# Fitting a minibinder to a fructose phosphotransferase

How can a small protein cover a surface that is greasy in some places and charged in others? This site on a bacterial protein-N(pi)-phosphohistidine--D-fructose phosphotransferase mixes isoleucine, methionine and tyrosine side chains with acidic groups and loop backbone. Nonpolar atoms benefit from leaving water, whereas polar groups need new partners when they do.

The target sequence is: MKIVAVTACPTGIAHTYMAADVLTKTAHQLGIQIQVETQGAMGIENLLTPQDIARADIVLIASDIEVEQRGRFTGSKIHCVTIEEVLINPTAVIQRCQEL

The starting minibinder, 93 residues long, is: GRHVIDVILDVEARVERNGRRERVFVRVELRAEPDPDDPGKYRVHGRVVLRSEDGEVLLEHREVFDFRIDEDMLRRLAATLARSMIRKAPELQ

The two are predicted to dock like this:
Amino acid sequence: MKIVAVTACPTGIAHTYMAADVLTKTAHQLGIQIQVETQGAMGIENLLTPQDIARADIVLIASDIEVEQRGRFTGSKIHCVTIEEVLINPTAVIQRCQEL
Amino acid sequence: GRHVIDVILDVEARVERNGRRERVFVRVELRAEPDPDDPGKYRVHGRVVLRSEDGEVLLEHREVFDFRIDEDMLRRLAATLARSMIRKAPELQ
């Protein structure tokens, strides 16, 4: 299974990068491929390519705001969660992606 | 009882800026104080500073956030922030 994810927080640095780190480590512990784009105070990092999105089984949007370039995900299976949900229980977030 | 958690991380790295290789220094300071009204939650005061080798501050960020944590997770956050600041350094031309 392959997940592509976007974490976004326009005013904070810690939450955006912490969510990305937690998702990456948790997915690896579960044997799941993941790529995480961050949209934070330092700009967009690890921008997902059209090929990354097309090859993903699901798009995980972990954000409290509308992410930039959301149109890229038209037609994808999308799971939306808050940053806090990721931080509290990242395993449950990723397991839900597997179930959808 | 629950107590204050302080994490301080200092990292040195070599980066390329303006066609030159130079050293940069990152300091991450995270102080997590238990929330007296919510025993499972901490208020975290964070400061991340990127400096050039001559001591000039290239970027500084401060943030306060609430977080359900253990100390290991907080240390991982500090490392992640340091890595992100180092990746940002070449763009600060």

All structures and effects on binding here are computed, and none has been tested by experiment. Each mutant is made from the running best and compared with it, and every swap is in the binder. The starting design has no reliably modelled position on the target.

## Strand 4 and helix 1

Q: What does leucine in place of Asp66, on strand 4, do?

A: The swap is predicted to be harmless, ranking about level with the start, and is not kept. It trades a negative charge for a nonpolar group, but neither version docks convincingly enough to interpret.

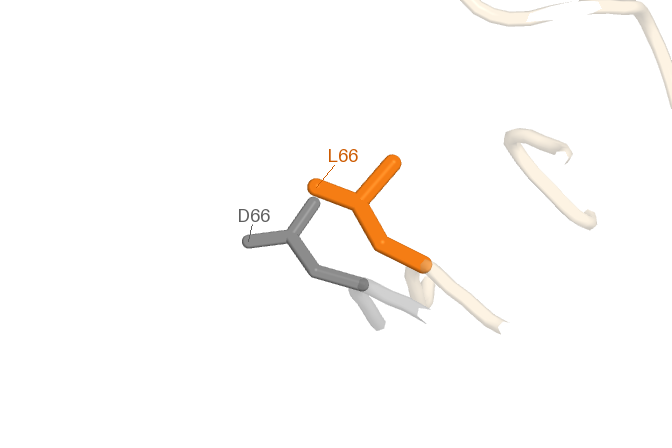
Leucine in place of Asp66, old side chain gray and new orange, with no target residue (blue in other close-ups) near enough to draw. Each close-up shows one of several predicted models, with close polar atoms joined by dashes; a bond that most other predictions lack is treated as absent in the text.

Q: What about leucine in place of Phe67 on strand 4, with tyrosine in place of Met73 on helix 1?

A: This mutant ranks lower. One side chain shrinks and the other grows, but with the binder's placement still uncertain, no contact explains the drop.

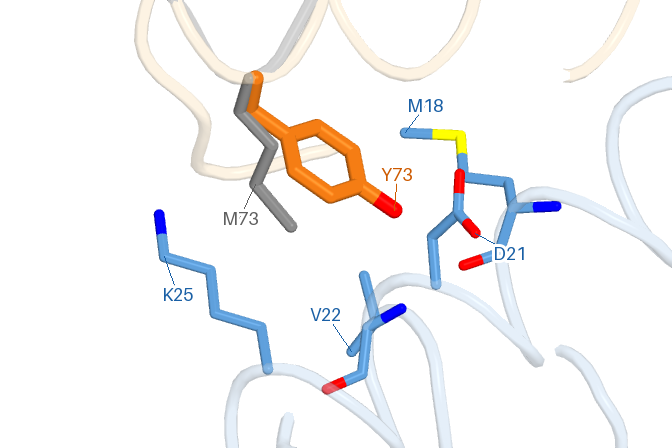
Tyrosine in place of Met73 near target Met18, Asp21, Val22 and Lys25, with the old binder laid onto the new pose.

Q: How does arginine in place of Phe65 on the strand fare alongside phenylalanine in place of Leu77 on the helix?

A: Predicted affinity decreases. The new charge or the added bulk could be responsible, and there is no dependable pose to help tell them apart.

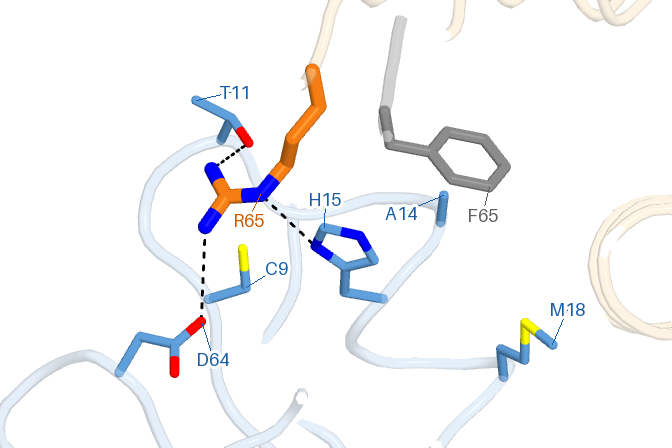
Arginine in place of Phe65, with target residues including Ala14, His15, Met18 and Asp64.

Q: And tryptophan in place of His61 on the strand, with tyrosine in place of Leu77?

A: The ranking is essentially unchanged, so the start remains the running best. These larger aromatic side chains leave the docking unresolved.

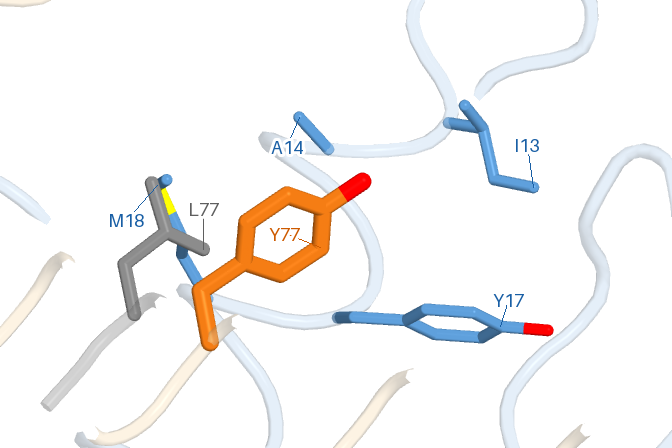
Tyrosine in place of Leu77, beside target Ile13, Ala14, Tyr17 and Met18.

Q: What follows from serine in place of Phe67 and, on the helix, lysine in place of Arg87?

A: Predicted affinity increases, and this mutant becomes the running best. The binder now takes a credible pose, with Ser67 just brushing target His15, Met18 and Leu87, while binder Lys87 has no lasting contact. Removing a bulky ring may let the strand settle against the target, although the swaps are not tested separately.

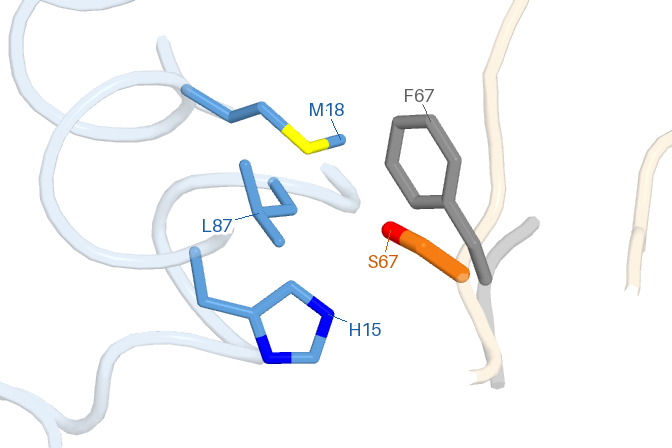
Serine in place of Phe67, beside target His15, Met18 and Leu87.

## The helix face over target Tyr17

Q: What happens with valine in place of Leu81, on helix 1?

A: The mutant ranks higher, and Val81 joins Ser67 and Lys87 in the running best. Leucine lies against target Ile13 and Tyr17, whereas the shorter valine meets only Tyr17. The contacts alone do not explain the gain; perhaps a smaller side chain lets the helix sit more comfortably.

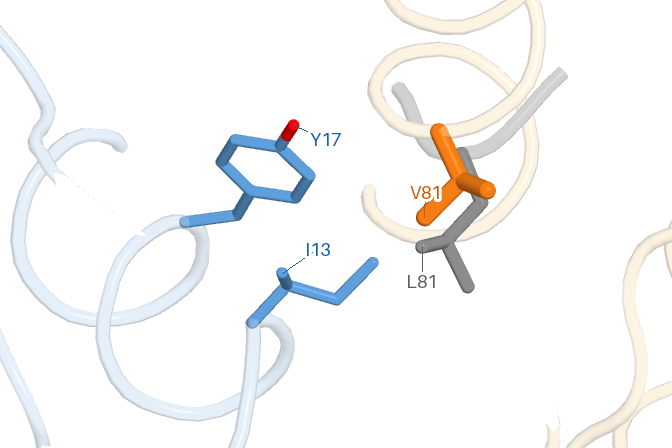
Valine in place of Leu81, beside target Ile13 and Tyr17.

Q: How about isoleucine in place of His61, with tyrosine in place of Ser84 on the helix?

A: Predicted affinity decreases sharply, and the pose becomes unreliable. In the running best, His61 rests on target Ile13, while Ser84 nestles against target Tyr17 and hydrogen-bonds to both it and Glu45. Tyrosine carries its hydroxyl much farther out and probably cannot reproduce those bonds, though losing the histidine may also matter.

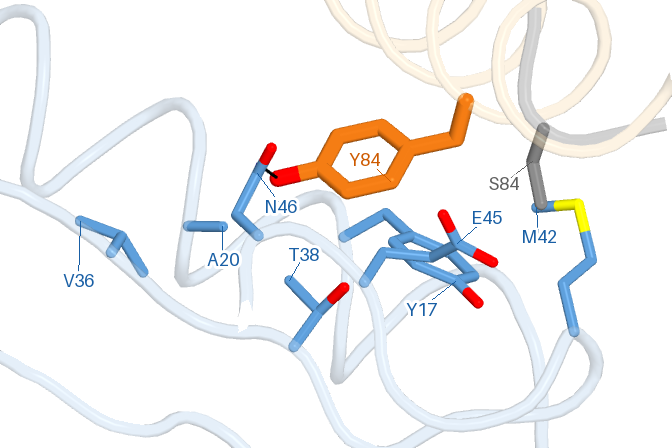
Tyrosine in place of Ser84, with target residues including Tyr17, Thr38, Met42 and Glu45.

Q: What do isoleucine in place of Val64, on strand 4, and leucine in place of Val81 do?

A: The pair is predicted to be harmful. Neither side chain at position 64 engages the target steadily, and Leu81 again reaches target Ile13 as well as Tyr17. The earlier single swap makes leucine the likely cause: touching more of the target need not mean fitting it better.

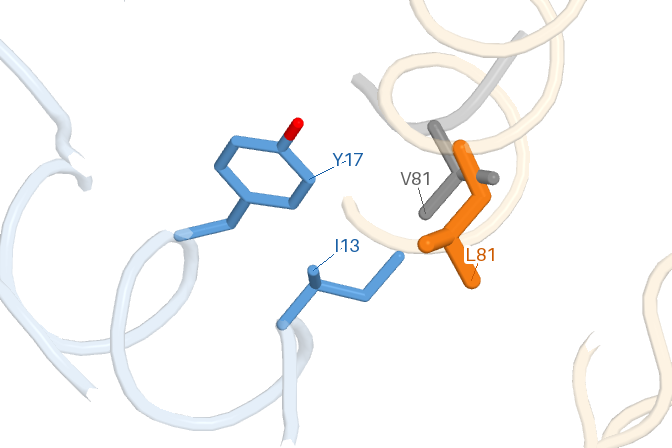
Leucine in place of Val81, beside target Ile13 and Tyr17.

## The flanks, at target Met42 and Asp21

Q: What is the effect of isoleucine in place of Lys88, toward the end of the helix?

A: It ranks far lower. Lys88 lies along target Met42, and the mutant has no trustworthy pose. Isoleucine might seem a natural partner for methionine, but lysine may suit this spot because its flexible carbon chain can make the contact while its charged tip stays in water.

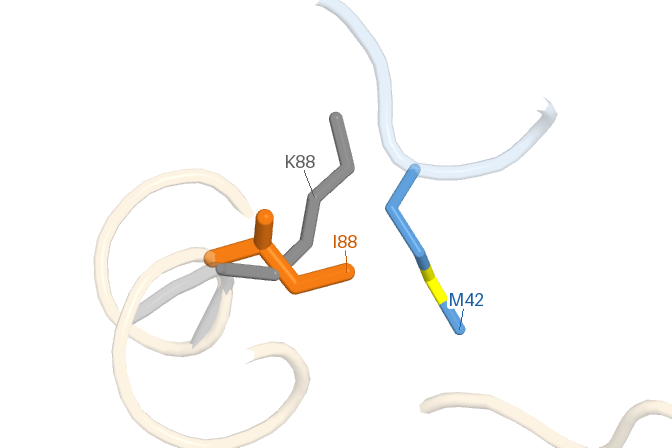
Isoleucine in place of Lys88 near target Met42, with the mutant laid onto the earlier design's pose.

Q: What about glutamine in place of Arg76 and tyrosine in place of Lys88, both on the helix?

A: Together they are predicted to be very harmful, and the docking turns uncertain. Arg76 touches target Asp21 and Lys25, forming a salt bridge with the aspartate despite the lysine's nearby positive charge. Neutral glutamine cannot keep that bridge, and tyrosine replaces the flexible chain on target Met42 with a rigid ring. Either could account for the loss.

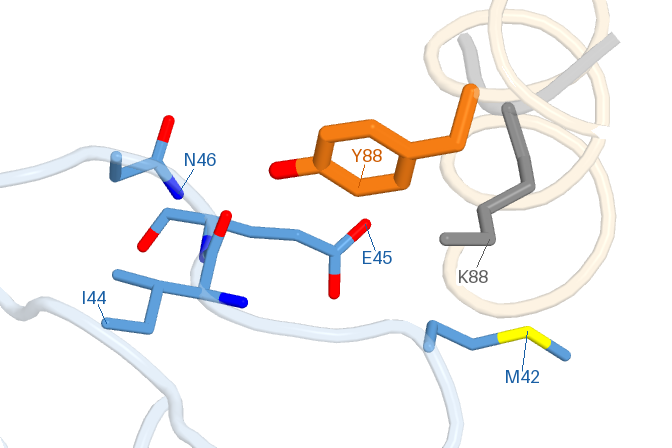
Tyrosine in place of Lys88 near target Met42, Ile44, Glu45 and Asn46, with the mutant laid onto the earlier design's pose.

## Around target Tyr17 and Met18

Q: How does the binder respond to phenylalanine in place of Ser67 and, on the helix, serine in place of Thr80?

A: Predicted affinity decreases steeply, and no clear pose remains. A large ring returns where serine only grazes target His15 and Met18, while position 80, which leans on target Tyr17, loses a methyl group. Crowding by Phe67 would fit the uncertain docking of the start, but its share is not isolated.

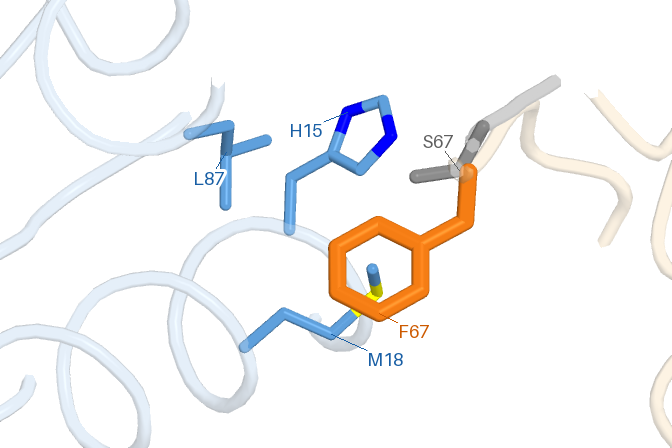
Phenylalanine in place of Ser67 near target His15, Met18 and Leu87, with the mutant laid onto the earlier design's pose.

Q: What does glutamate in place of Leu77 do?

A: This mutant ranks much lower. Leucine sits among target Ala14, Tyr17 and Met18; of these, glutamate keeps only Met18, and it comes up against the target's similarly negative Asp21. Lost nonpolar packing and charge repulsion are the likely costs.

The pose also shifts. Binder His61 and Glu63 gain hydrogen bonds to the target's Thr11 backbone and His15, respectively, and binder Lys41 meets target Ile88. Meanwhile, the backbone of binder Asp66 loses its bond to His15, and binder Glu63 and Arg76 draw away from target Gly12 and Lys25.

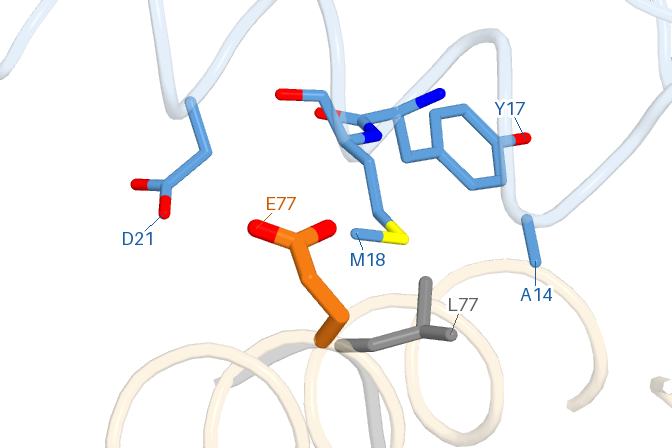
Glutamate in place of Leu77, beside target Ala14, Tyr17, Met18 and Asp21.

Q: What comes of glycine in place of Glu22, on strand 2, with leucine in place of Val81?

A: Predicted affinity decreases greatly. Leu81 once more touches target Ile13 in addition to Tyr17, and position 22 has no persistent target contact either way. The drop exceeds that in the other comparisons involving Leu81, which the contacts do not explain. Glycine often destabilizes strands, so it may weaken the binder's own fold.

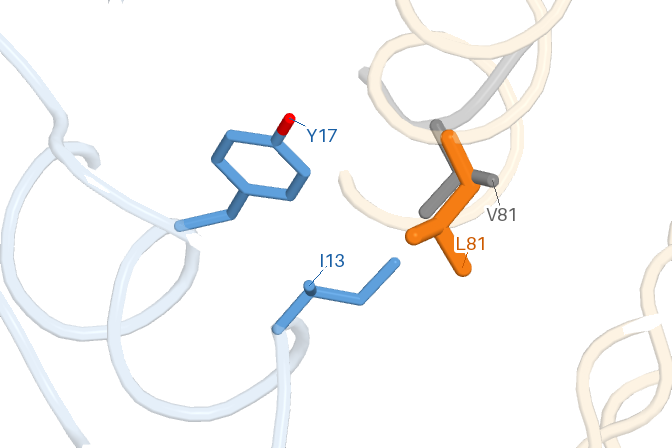
Leucine in place of Val81, with target Ile13 and Tyr17.

## The sheet and helix near target Ile13 and Met42

Q: How do leucine in place of Phe65 and, on the helix, glutamate in place of Met85 fare?

A: They are predicted to be strongly harmful, leaving the binder without a settled position. Phe65 covers target Ala14, His15 and Met18, and Met85 touches target Met42. Shrinking the ring and charging the methionine's position could each spoil nonpolar packing.

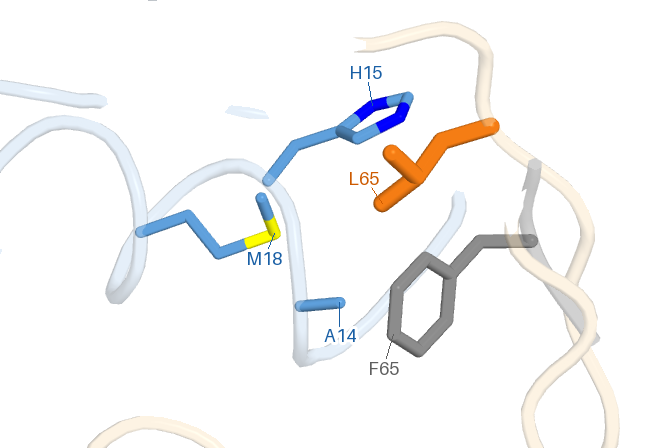
Leucine in place of Phe65, beside target Ala14, His15 and Met18.

Q: What about tryptophan in place of Leu59 and valine in place of His61, both on strand 4?

A: The mutant ranks far lower and cannot be placed reliably. Before the swaps, Leu59 meets target Met42 and His61 meets target Ile13. Tryptophan may be too bulky or valine too short, even though both are hydrophobic.

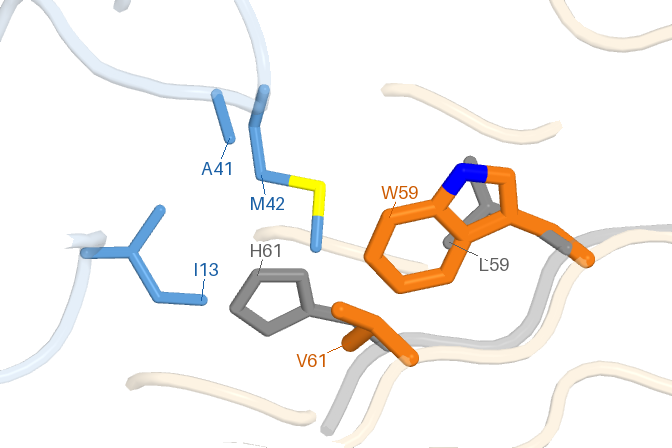
Tryptophan in place of Leu59 and valine in place of His61 near target Ile13, Ala41 and Met42, with the mutant laid onto the earlier design's pose.

Q: And phenylalanine in place of Leu59, with leucine in place of Glu63 on the same strand?

A: Predicted affinity decreases markedly, and the pose is again in doubt. Glu63 lies against target Gly12, Ile13 and Ala14 and hydrogen-bonds to the backbone of Ile13 and Ala14. A carboxylate suits the free amide groups at the start of a helix, and leucine cannot bond to them. That is a plausible cause, though the new ring near target Met42 may contribute.

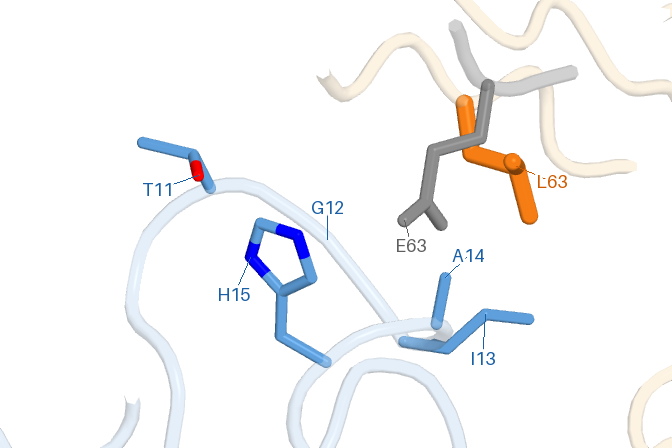
Leucine in place of Glu63, beside target Thr11, Gly12, Ile13, Ala14 and His15.

Q: What happens with methionine in place of Gly46, on strand 3, and arginine in place of Thr80?

A: The mutant ranks far higher and becomes the running best. Where glycine has no regular contact, Met46 reaches target Ile13. Arg80 keeps threonine's contact with target Tyr17 and adds a hydrogen bond to target Thr38 and a salt bridge to target Glu45. Elsewhere, binder Val81 now touches Ile13, while binder Glu63 stops packing against target Ala14 but still bonds to its backbone. Both longer side chains appear to reach suitable partners, so neither gets sole credit.

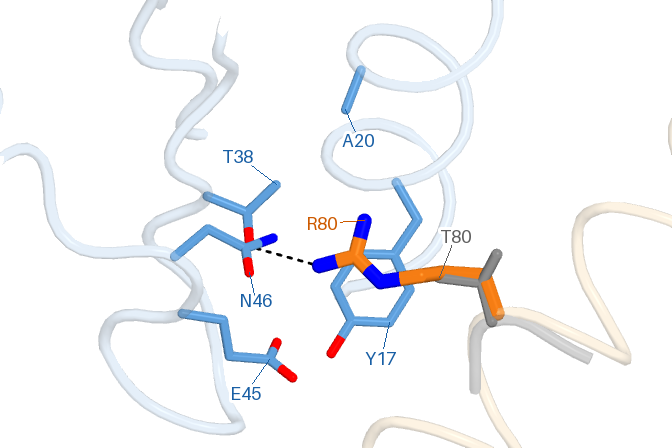
Arginine in place of Thr80, with target residues including Tyr17, Thr38 and Glu45.

## The whole interface

The best design overall carries Met46, Ser67, Arg80, Val81 and Lys87. It ranks far higher than the start, and its interface is predicted with confidence.

Its sequence is: GRHVIDVILDVEARVERNGRRERVFVRVELRAEPDPDDPGKYRVHMRVVLRSEDGEVLLEHREVFDSRIDEDMLRRLAARVARSMIKKAPELQ

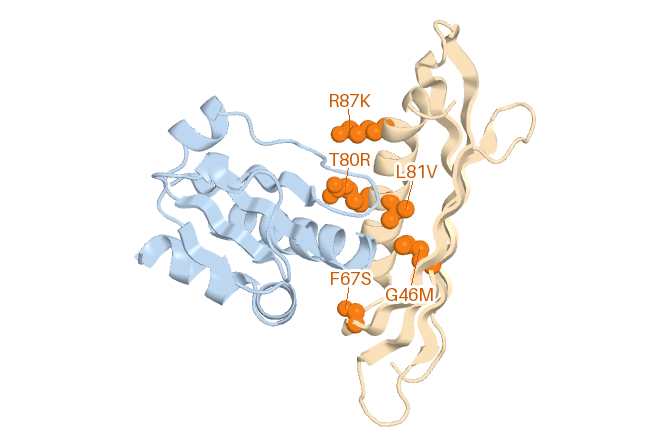
The final complex, with the target pale blue, the binder pale orange and the side chains that differ from the start as orange spheres.

The predictions favor a closely fitted, largely nonpolar center. Binder Phe65 and Leu77 together cover target Ala14, His15, Tyr17 and Met18, while binder Met46, His61 and the compact Val81 gather around target Ile13. Target Met42 is met by binder His61 and the flexible chains of Met85 and Lys88.

Around that center, they favor polar groups with suitable reach: a carboxylate at binder position 63 for the backbone of target Ile13 and Ala14, a small hydroxyl at 84 for target Tyr17 and Glu45, and arginines at 76 and 80 for target Asp21 and Glu45. The backbone of binder Asp66 bonds to target His15, and a small residue appears preferable next door at 67. Many of these preferences rest on paired swaps and remain tentative.

The single swaps argue most clearly against a negative charge at 77, isoleucine at 88 and leucine at 81. The paired mutants also suggest avoiding large rings at 59, 67 and 84, charge at 65 and 85, and glycine at 22 in strand 2, even though that position makes no steady contact with the target.